Interviewer: A cysteine lies on a helix of this target, in a site it shares with leucines and arginines. The protein is an SRS domain-containing protein from Cupriavidus, possibly just one domain of it, and the binder is an 84-residue minibinder.

The target reads: MLKQLGVDEGNASKTEESGIERRLAARLRQAIAVGSALEITVTLGCAAELSMFPDDAVLERCTATVRTAGQCTLVGAIWAVRHRCARGGEAVRRFSL

The starting binder reads: SLELVKEFISILAVAINVYEDLLEEMDESEDEDEREELERYLFETKKKHSKFKDFYKSDGPDNSEDLYKFFKENGLELLAEEAQ

Co-folded model of the target and the binder:
């Protein structure tokens, strides 16, 4: 919390993020932590349908995690997500974990 | 292949869960247009899930051309090309 309650800033910070964005980030954090290629890929795909993409560092973590899991088909799906993000340019919403 | 189709059934099931979870996190203060968009995505994903399950029950996964066509028709063109 900022001013530590985030009285104004913390409250504003909470209202700055949509519930959707917050939940997508939470799902993605969990999926990376457990190493679930399926959850990573699907969460990224759902976010991409909403024109929301994590930052590049997160995308690299997702790719590495999926590659380590040996899911070649799902690595291709993440590549498609990265390509859609690049096509969107400045119009897409980016989020961090 | 049969394995690939099973993977996509799982993908679609998880996507259904994601969209349902997002809709549950929305409250009345959220944009109604955004809720309608999510409900549309959920409906379409459930429809694809049913189509993949029906395709899996058929002999379609044993035919590479049918598999390619199925993936292409369902918007998975990059994976359809890799299935070749």
């Amino acid at each position: 919390m900022l001013k530590q309650l985030g009285v104004d800033e913390g409250n504003a910070s909470k209202t700055e993020e949509s519930g959707i964005e917050r939940r997508l980030a939470a799902r993605l954090r969990q999926a990376i932590a457990v190493g679930s290629a399926l959850e990573i890929t699907v969460t990224l795909g759902c976010a991409a349908e909403l024109s929301m993409f994590p930052d590049d560092a997160v995308l690299e973590r997702c790719t590495a995690t999926v590659r380590t899991a040996g899911q070649c088909t799902l690595v291709g799906a993440i590549w498609a997500v990265r390509h859609r993000c690049a096509r969107g340019g400045e119009a897409v919403r980016r989020f961090s974990l | 292949s049969l394995e690939l189709v099973k993977e996509f059934i799982s993908i679609l099931a998880v996507a259904i869960n994601v969209y349902e979870d997002l809709l549950e996190e929305m409250d009345e203060s959220e944009d109604e247009d955004e809720r309608e968009e999510l409900e549309r995505y959920l409906f379409e994903t459930k429809k694809k899930h049913s189509k993949f399950k029906d395709f899996y029950k058929s002999d379609g996964p044993d035919n590479s051309e049918d598999l390619y066509k199925f993936f292409k028709e369902n918007g998975l063109e990059l994976l359809a090309e890799e299935a070749q």

Designer: Every structure and outcome here is computed, not measured. That cysteine is the target's Cys46, touched by Val18 and Tyr19 of the binder's first helix. The same helix meets the target's Arg23 and Arg27, while a loop and the second helix reach its Gly19, Ile20 and Leu50.

Interviewer: What does L79F do to the strength of the complex?

Designer: It weakens it in the prediction. The binder's Leu79, in the fourth helix, has no lasting contact with the target, yet with the larger phenylalanine the variant cannot be placed reliably. The contacts don't explain why.

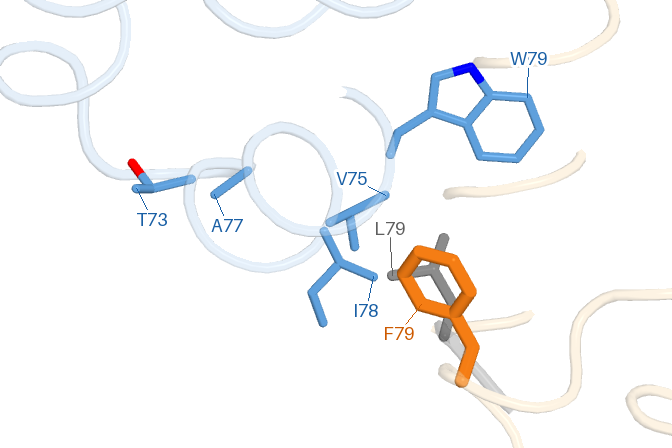
L79F near the target's Val75, Ile78 and Trp79, with the old side chain gray, the new one orange and target residues blue. These views use one predicted model apiece and draw its polar contacts as dashes; the text counts only contacts that most of the models share.

Interviewer: What happens to binding in the E30D variant?

Designer: Predicted binding goes down. The binder's loop residue Glu30 hydrogen-bonds to the backbone of the target's Gly19. Aspartate keeps the charge with one carbon less, but this variant's placement is too uncertain to show whether reach is the problem.

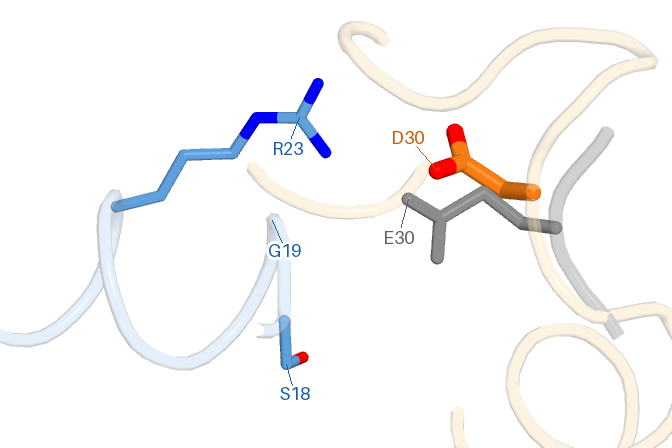
E30D beside the target's Ser18, Gly19 and Arg23.

Interviewer: How does L22Y affect binding strength?

Designer: Computed strength decreases. Leu22, on the binder's first helix, rests against the target's Arg23 and Leu24, and with tyrosine no dependable arrangement emerges. A broad ring with a polar tip may fit poorly where leucine sits.

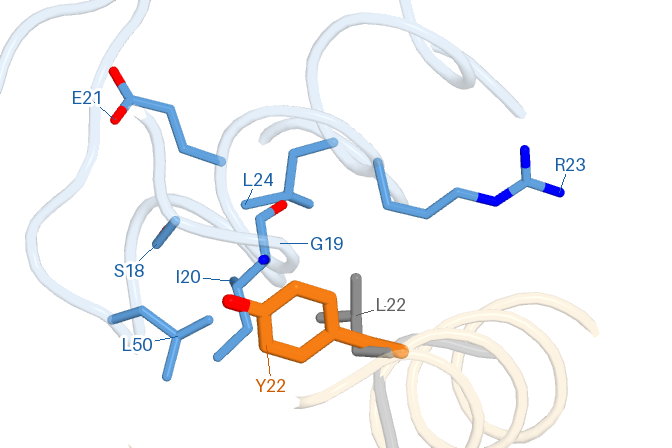
L22Y overlaid on the earlier pose, near the target's Ile20, Arg23 and Leu24.

Interviewer: What does N17Y do to the complex?

Designer: It is predicted to weaken it. Asn17, on the binder's first helix, hydrogen-bonds to the target's Arg27, whereas the tyrosine variant has no clear docking position. A small amide probably meets that arginine at a distance the long ring cannot match.

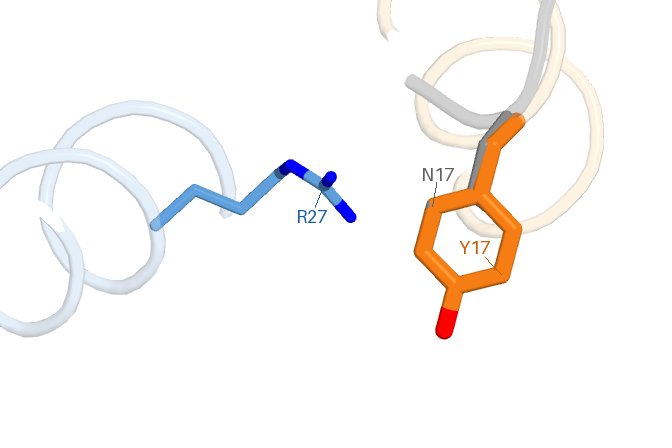
N17Y overlaid on the earlier pose, beside the target's Arg27.

Interviewer: What happens to binding with A15W and Y41L together?

Designer: It likely goes down, by the prediction. The binder's Ala15, in the first helix, only grazes the target's Val42 and Cys46. Its Tyr41, in the second, lies against the target's Glu49 and Leu50 and hydrogen-bonds to the Glu49 backbone. The variant's placement is uncertain. Tryptophan may crowd the interface, and leucine lacks the hydroxyl for that bond, but neither swap can be blamed alone.

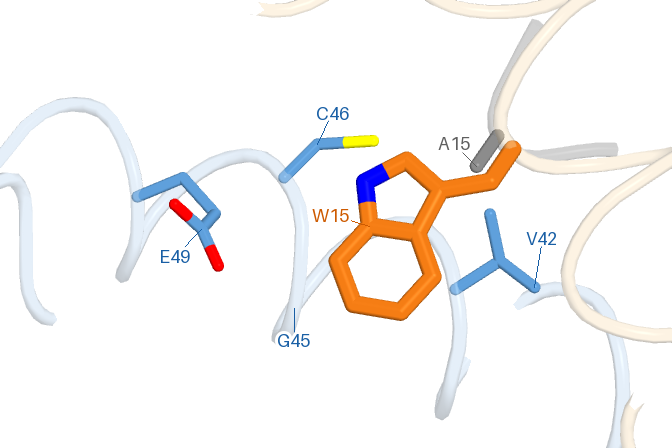
A15W near the target's Val42, Gly45, Cys46 and Glu49.

Interviewer: What is the impact of D21R with L79Q?

Designer: Modelled binding strength decreases. Asp21, on the binder's first helix, forms salt bridges with the target's Arg23 and Arg27, while the binder's Leu79 has no stable partner. The variant finds no reliable fit. Putting a positive charge beside two arginines is a plausible cause, though the glutamine could contribute.

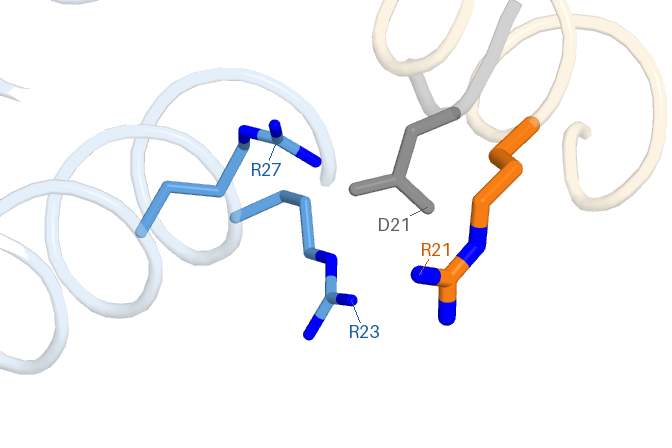
D21R overlaid on the earlier pose, beside the target's Arg23 and Arg27.

Interviewer: What does L78A do to the strength of the complex?

Designer: It strengthens it in the prediction, and this variant becomes the running best. Neither leucine nor alanine at this spot in the binder's fourth helix touches the target consistently, so direct contacts offer no explanation. The smaller side chain might change how the binder's own helices settle.

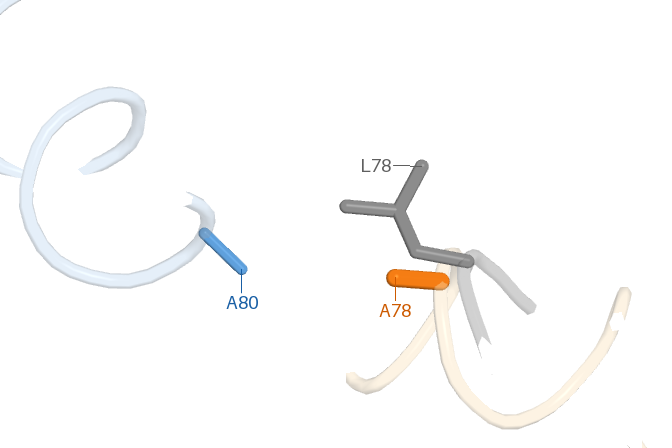
L78A near the target's Ala80.

Interviewer: What happens to binding when V18I is added?

Designer: It is expected to stay put, so the swap is not kept. The binder's Val18 touches the target's Arg27 and Cys46, and isoleucine also reaches its Val42 and Thr43. There seems to be room for another carbon, but little reward for it.

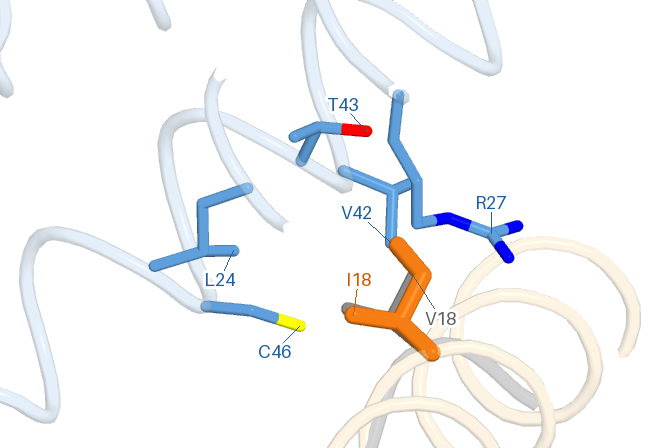
V18I among the target's Arg27, Val42, Thr43 and Cys46.

Interviewer: How does L22P affect binding strength?

Designer: Predicted strength falls sharply. In the running best, the binder's Leu22 nestles against the target's Ile20, Arg23 and Leu24. With proline, no trustworthy complex appears. Proline offers less nonpolar reach and lacks the backbone hydrogen a helix needs, so it may spoil both packing and helix.

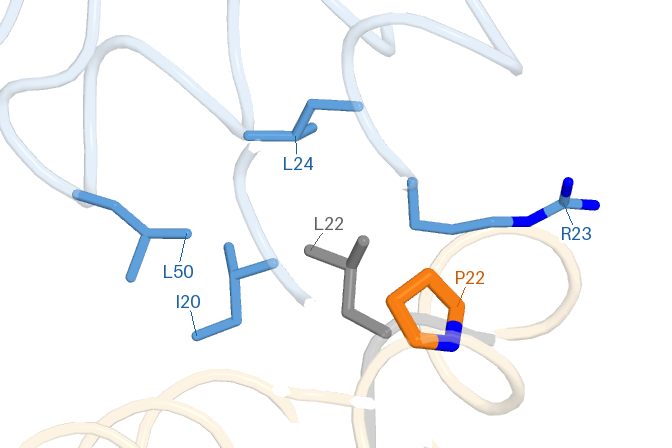
L22P overlaid on the earlier pose, near the target's Ile20, Arg23 and Leu24.

Interviewer: What do V14I and Y19T together do to the complex?

Designer: They weaken it greatly in the model. On the binder's first helix, Val14 sits against the target's Leu38 and Val42, and Tyr19 against its Cys46. The variant cannot be docked with confidence. Isoleucine may overfill one spot, or the short, polar threonine may leave the other uncovered; the pair doesn't tell us which.

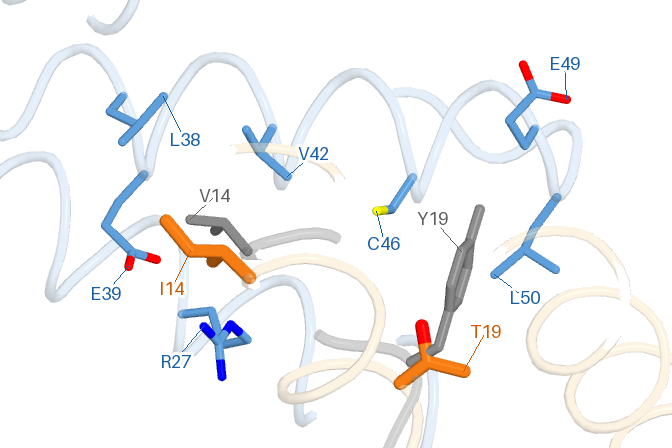
V14I and Y19T overlaid on the earlier pose, near the target's Leu38, Val42 and Cys46.

Interviewer: What happens to binding in the E34K variant?

Designer: Predicted binding goes up a great deal, making this the running best, with L78A retained. Glu34, in the binder's second helix, touches the target's Ile20 and forms a salt bridge with its Arg93. Lysine keeps the Ile20 contact and gives up the bridge. The binder shifts, bringing its Leu4 onto the target's Leu74 and its Glu7 onto Cys72 and Leu74. Reversing the charge may release it into a position where the first helix engages more fully.

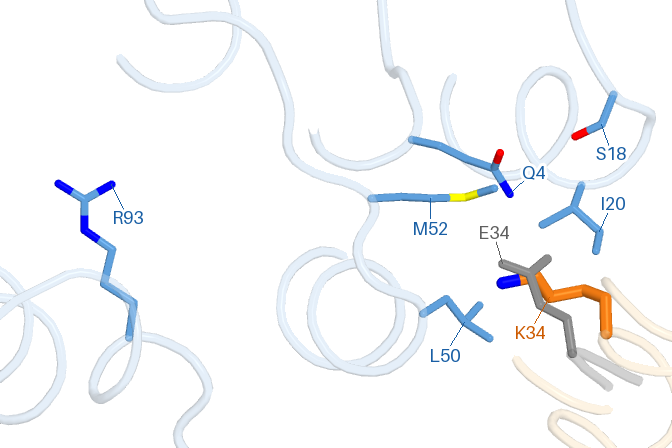
E34K near the target's Ile20, Met52 and Arg93.

Interviewer: What is the impact of E30D with E37K?

Designer: Computed binding strength increases, and both swaps join the running best. The binder's Asp30 keeps the bond to the target's Gly19 backbone, adds hydrogen bonds to Ser18 and the Ile20 backbone, and leans on Ile20. In the second helix, Lys37 touches the target's Leu50 as glutamate did. The binder's Ile11 gains the target's Val75 and its Lys34 gains Met52, while its Leu38 loses Ile20.

A short carboxylate appears to suit that target loop here. But E30D alone scored as a predicted loss in the starting binder, so its value may depend on the shifted position or on Lys37, and neither swap gets sole credit.

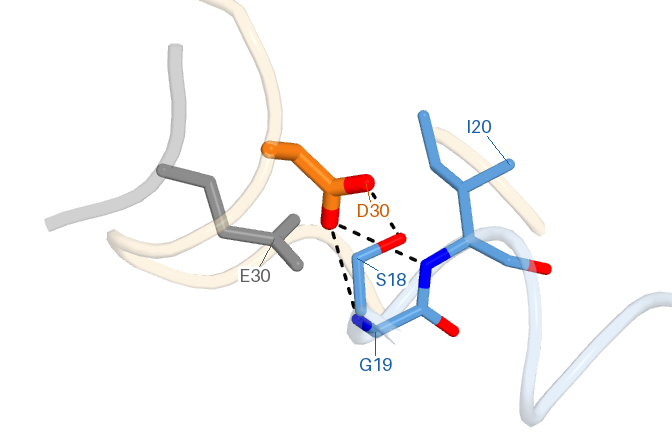
E30D beside the target's Ser18, Gly19 and Ile20.

Interviewer: What does S10Q do to the strength of the complex?

Designer: Nothing notable is predicted, and serine stays. Ser10, in the binder's first helix, makes no regular contact, while the longer glutamine reaches the target's Leu38. The binder's own Leu38 also regains the target's Ile20. These added touches apparently count for little.

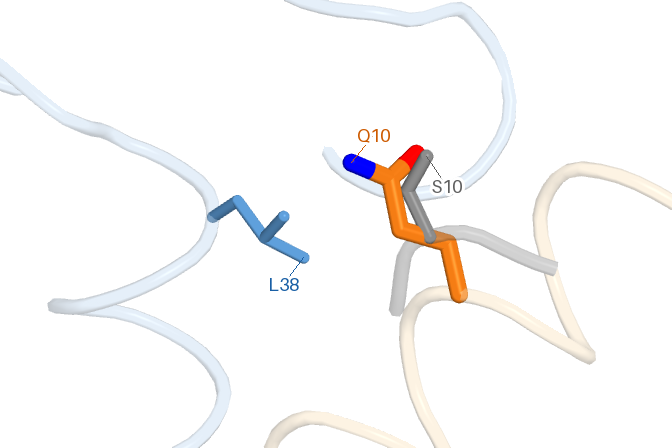
S10Q beside the target's Leu38.

Interviewer: What happens to binding with E7D and L38F?

Designer: It is predicted to go down steeply. Glu7, in the binder's first helix, touches the target's Cys72 and Leu74 and hydrogen-bonds to the Leu74 backbone. Aspartate keeps only the Leu74 packing. In the binder's second helix, Phe38 adds the target's Ile20 to leucine's contact with Leu50.

The binder moves and picks up contacts with the target's Thr43, Leu50 and Ile20. However, its Ile11 leaves Val75, its Val18 leaves Arg27, and its Asp27 loses a bond to the Gly19 backbone. Either the shortened acid or the bulky ring could be unseating it.

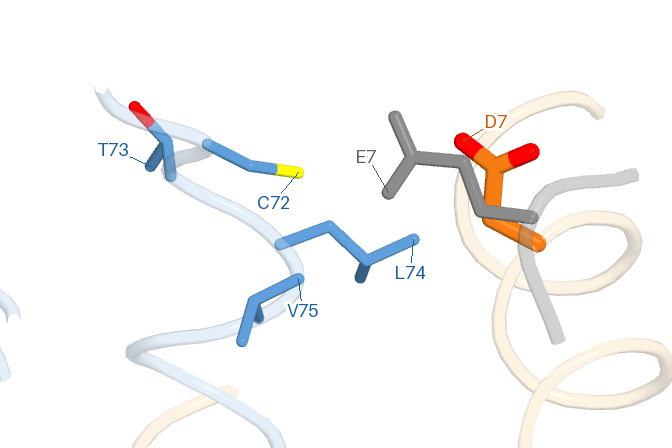
E7D near the target's Cys72, Thr73, Leu74 and Val75.

Interviewer: How does E82M affect binding strength?

Designer: Modelled strength is essentially unaffected, so the running best stands. Glu82, in the binder's fourth helix, has no persistent contact, and methionine merely brushes the target's Ala77. That probably buries too little nonpolar surface to matter.

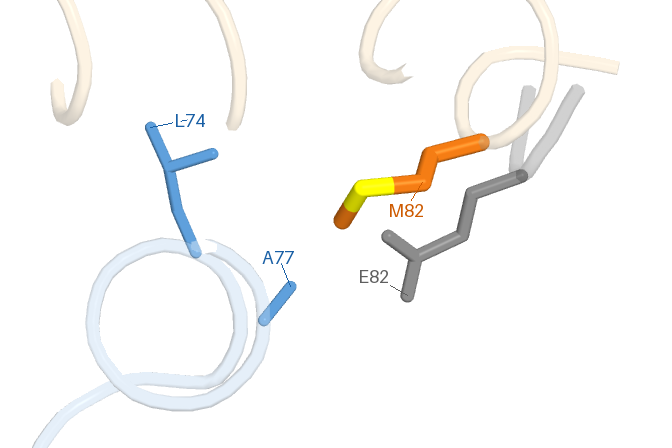
E82M near the target's Leu74 and Ala77.

Interviewer: What do L67A and L79F together do to the complex?

Designer: Nothing notable in the prediction, and neither is kept. Position 67, in the binder's third helix, stays clear of the target either way. The binder's Leu79 now touches the target's Leu74; phenylalanine keeps that and adds Phe95, while the binder's Ile11 gains Leu97. Unlike in the starting binder, the ring seems tolerated, perhaps because of the new position or the accompanying alanine.

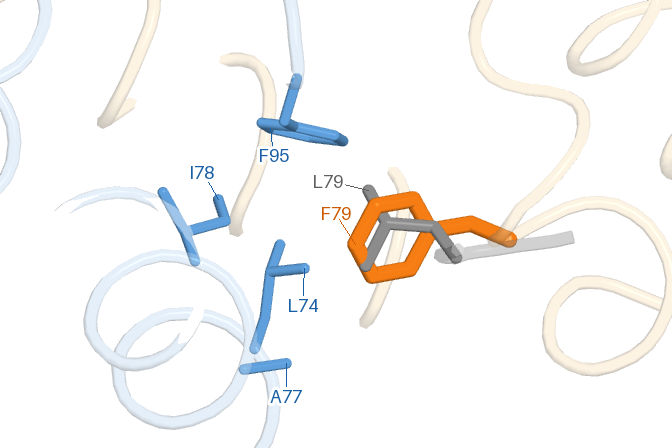
L79F among the target's Leu74, Ala77, Ile78 and Phe95.

Interviewer: Which design comes out best overall?

Designer: The one carrying E30D, E34K, E37K and L78A. Its predicted binding is far better than the start's, and its interface is modelled with confidence.

Its sequence is: SLELVKEFISILAVAINVYEDLLEEMDESDDEDKREKLERYLFETKKKHSKFKDFYKSDGPDNSEDLYKFFKENGLEALAEEAQ

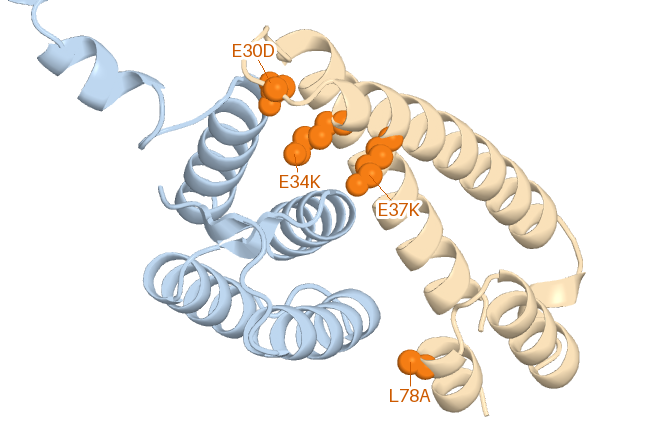
The whole final complex, with the target pale blue, the binder pale orange and the changed side chains as orange spheres.

Interviewer: What does this target want from a binder?

Designer: The predictions favor a long first helix with a nonpolar face. The binder's Leu4, Phe8 and Ile11 cover the patch around the target's Leu74, with Glu7 reaching that backbone. Val14, Val18 and Tyr19 cover the target's Leu38, Val42 and Cys46, and Leu22 fits against its Ile20 and Leu24. The target's Arg23 and Arg27 are met by an acid at binder position 21, and Arg27 also by a small amide at 17.

Further along, they favor the binder's Asp30 against the target's Ser18 to Ile20, in company with Lys37. Lysine is clearly preferred to glutamate at binder position 34, and Tyr41 rests on the target's Glu49 and Leu50. Alanine is preferred at binder position 78, for reasons the contacts don't reveal.

They argue against tyrosine at binder positions 17 and 22, and especially proline at 22. With less certainty, because these came in pairs, they discourage a positive charge at 21, more bulk at 14, 15 or 38, and shorter side chains at 7, 19 or 41. Extra contacts alone, as from 10, 18 or 82, bring no clear predicted gain.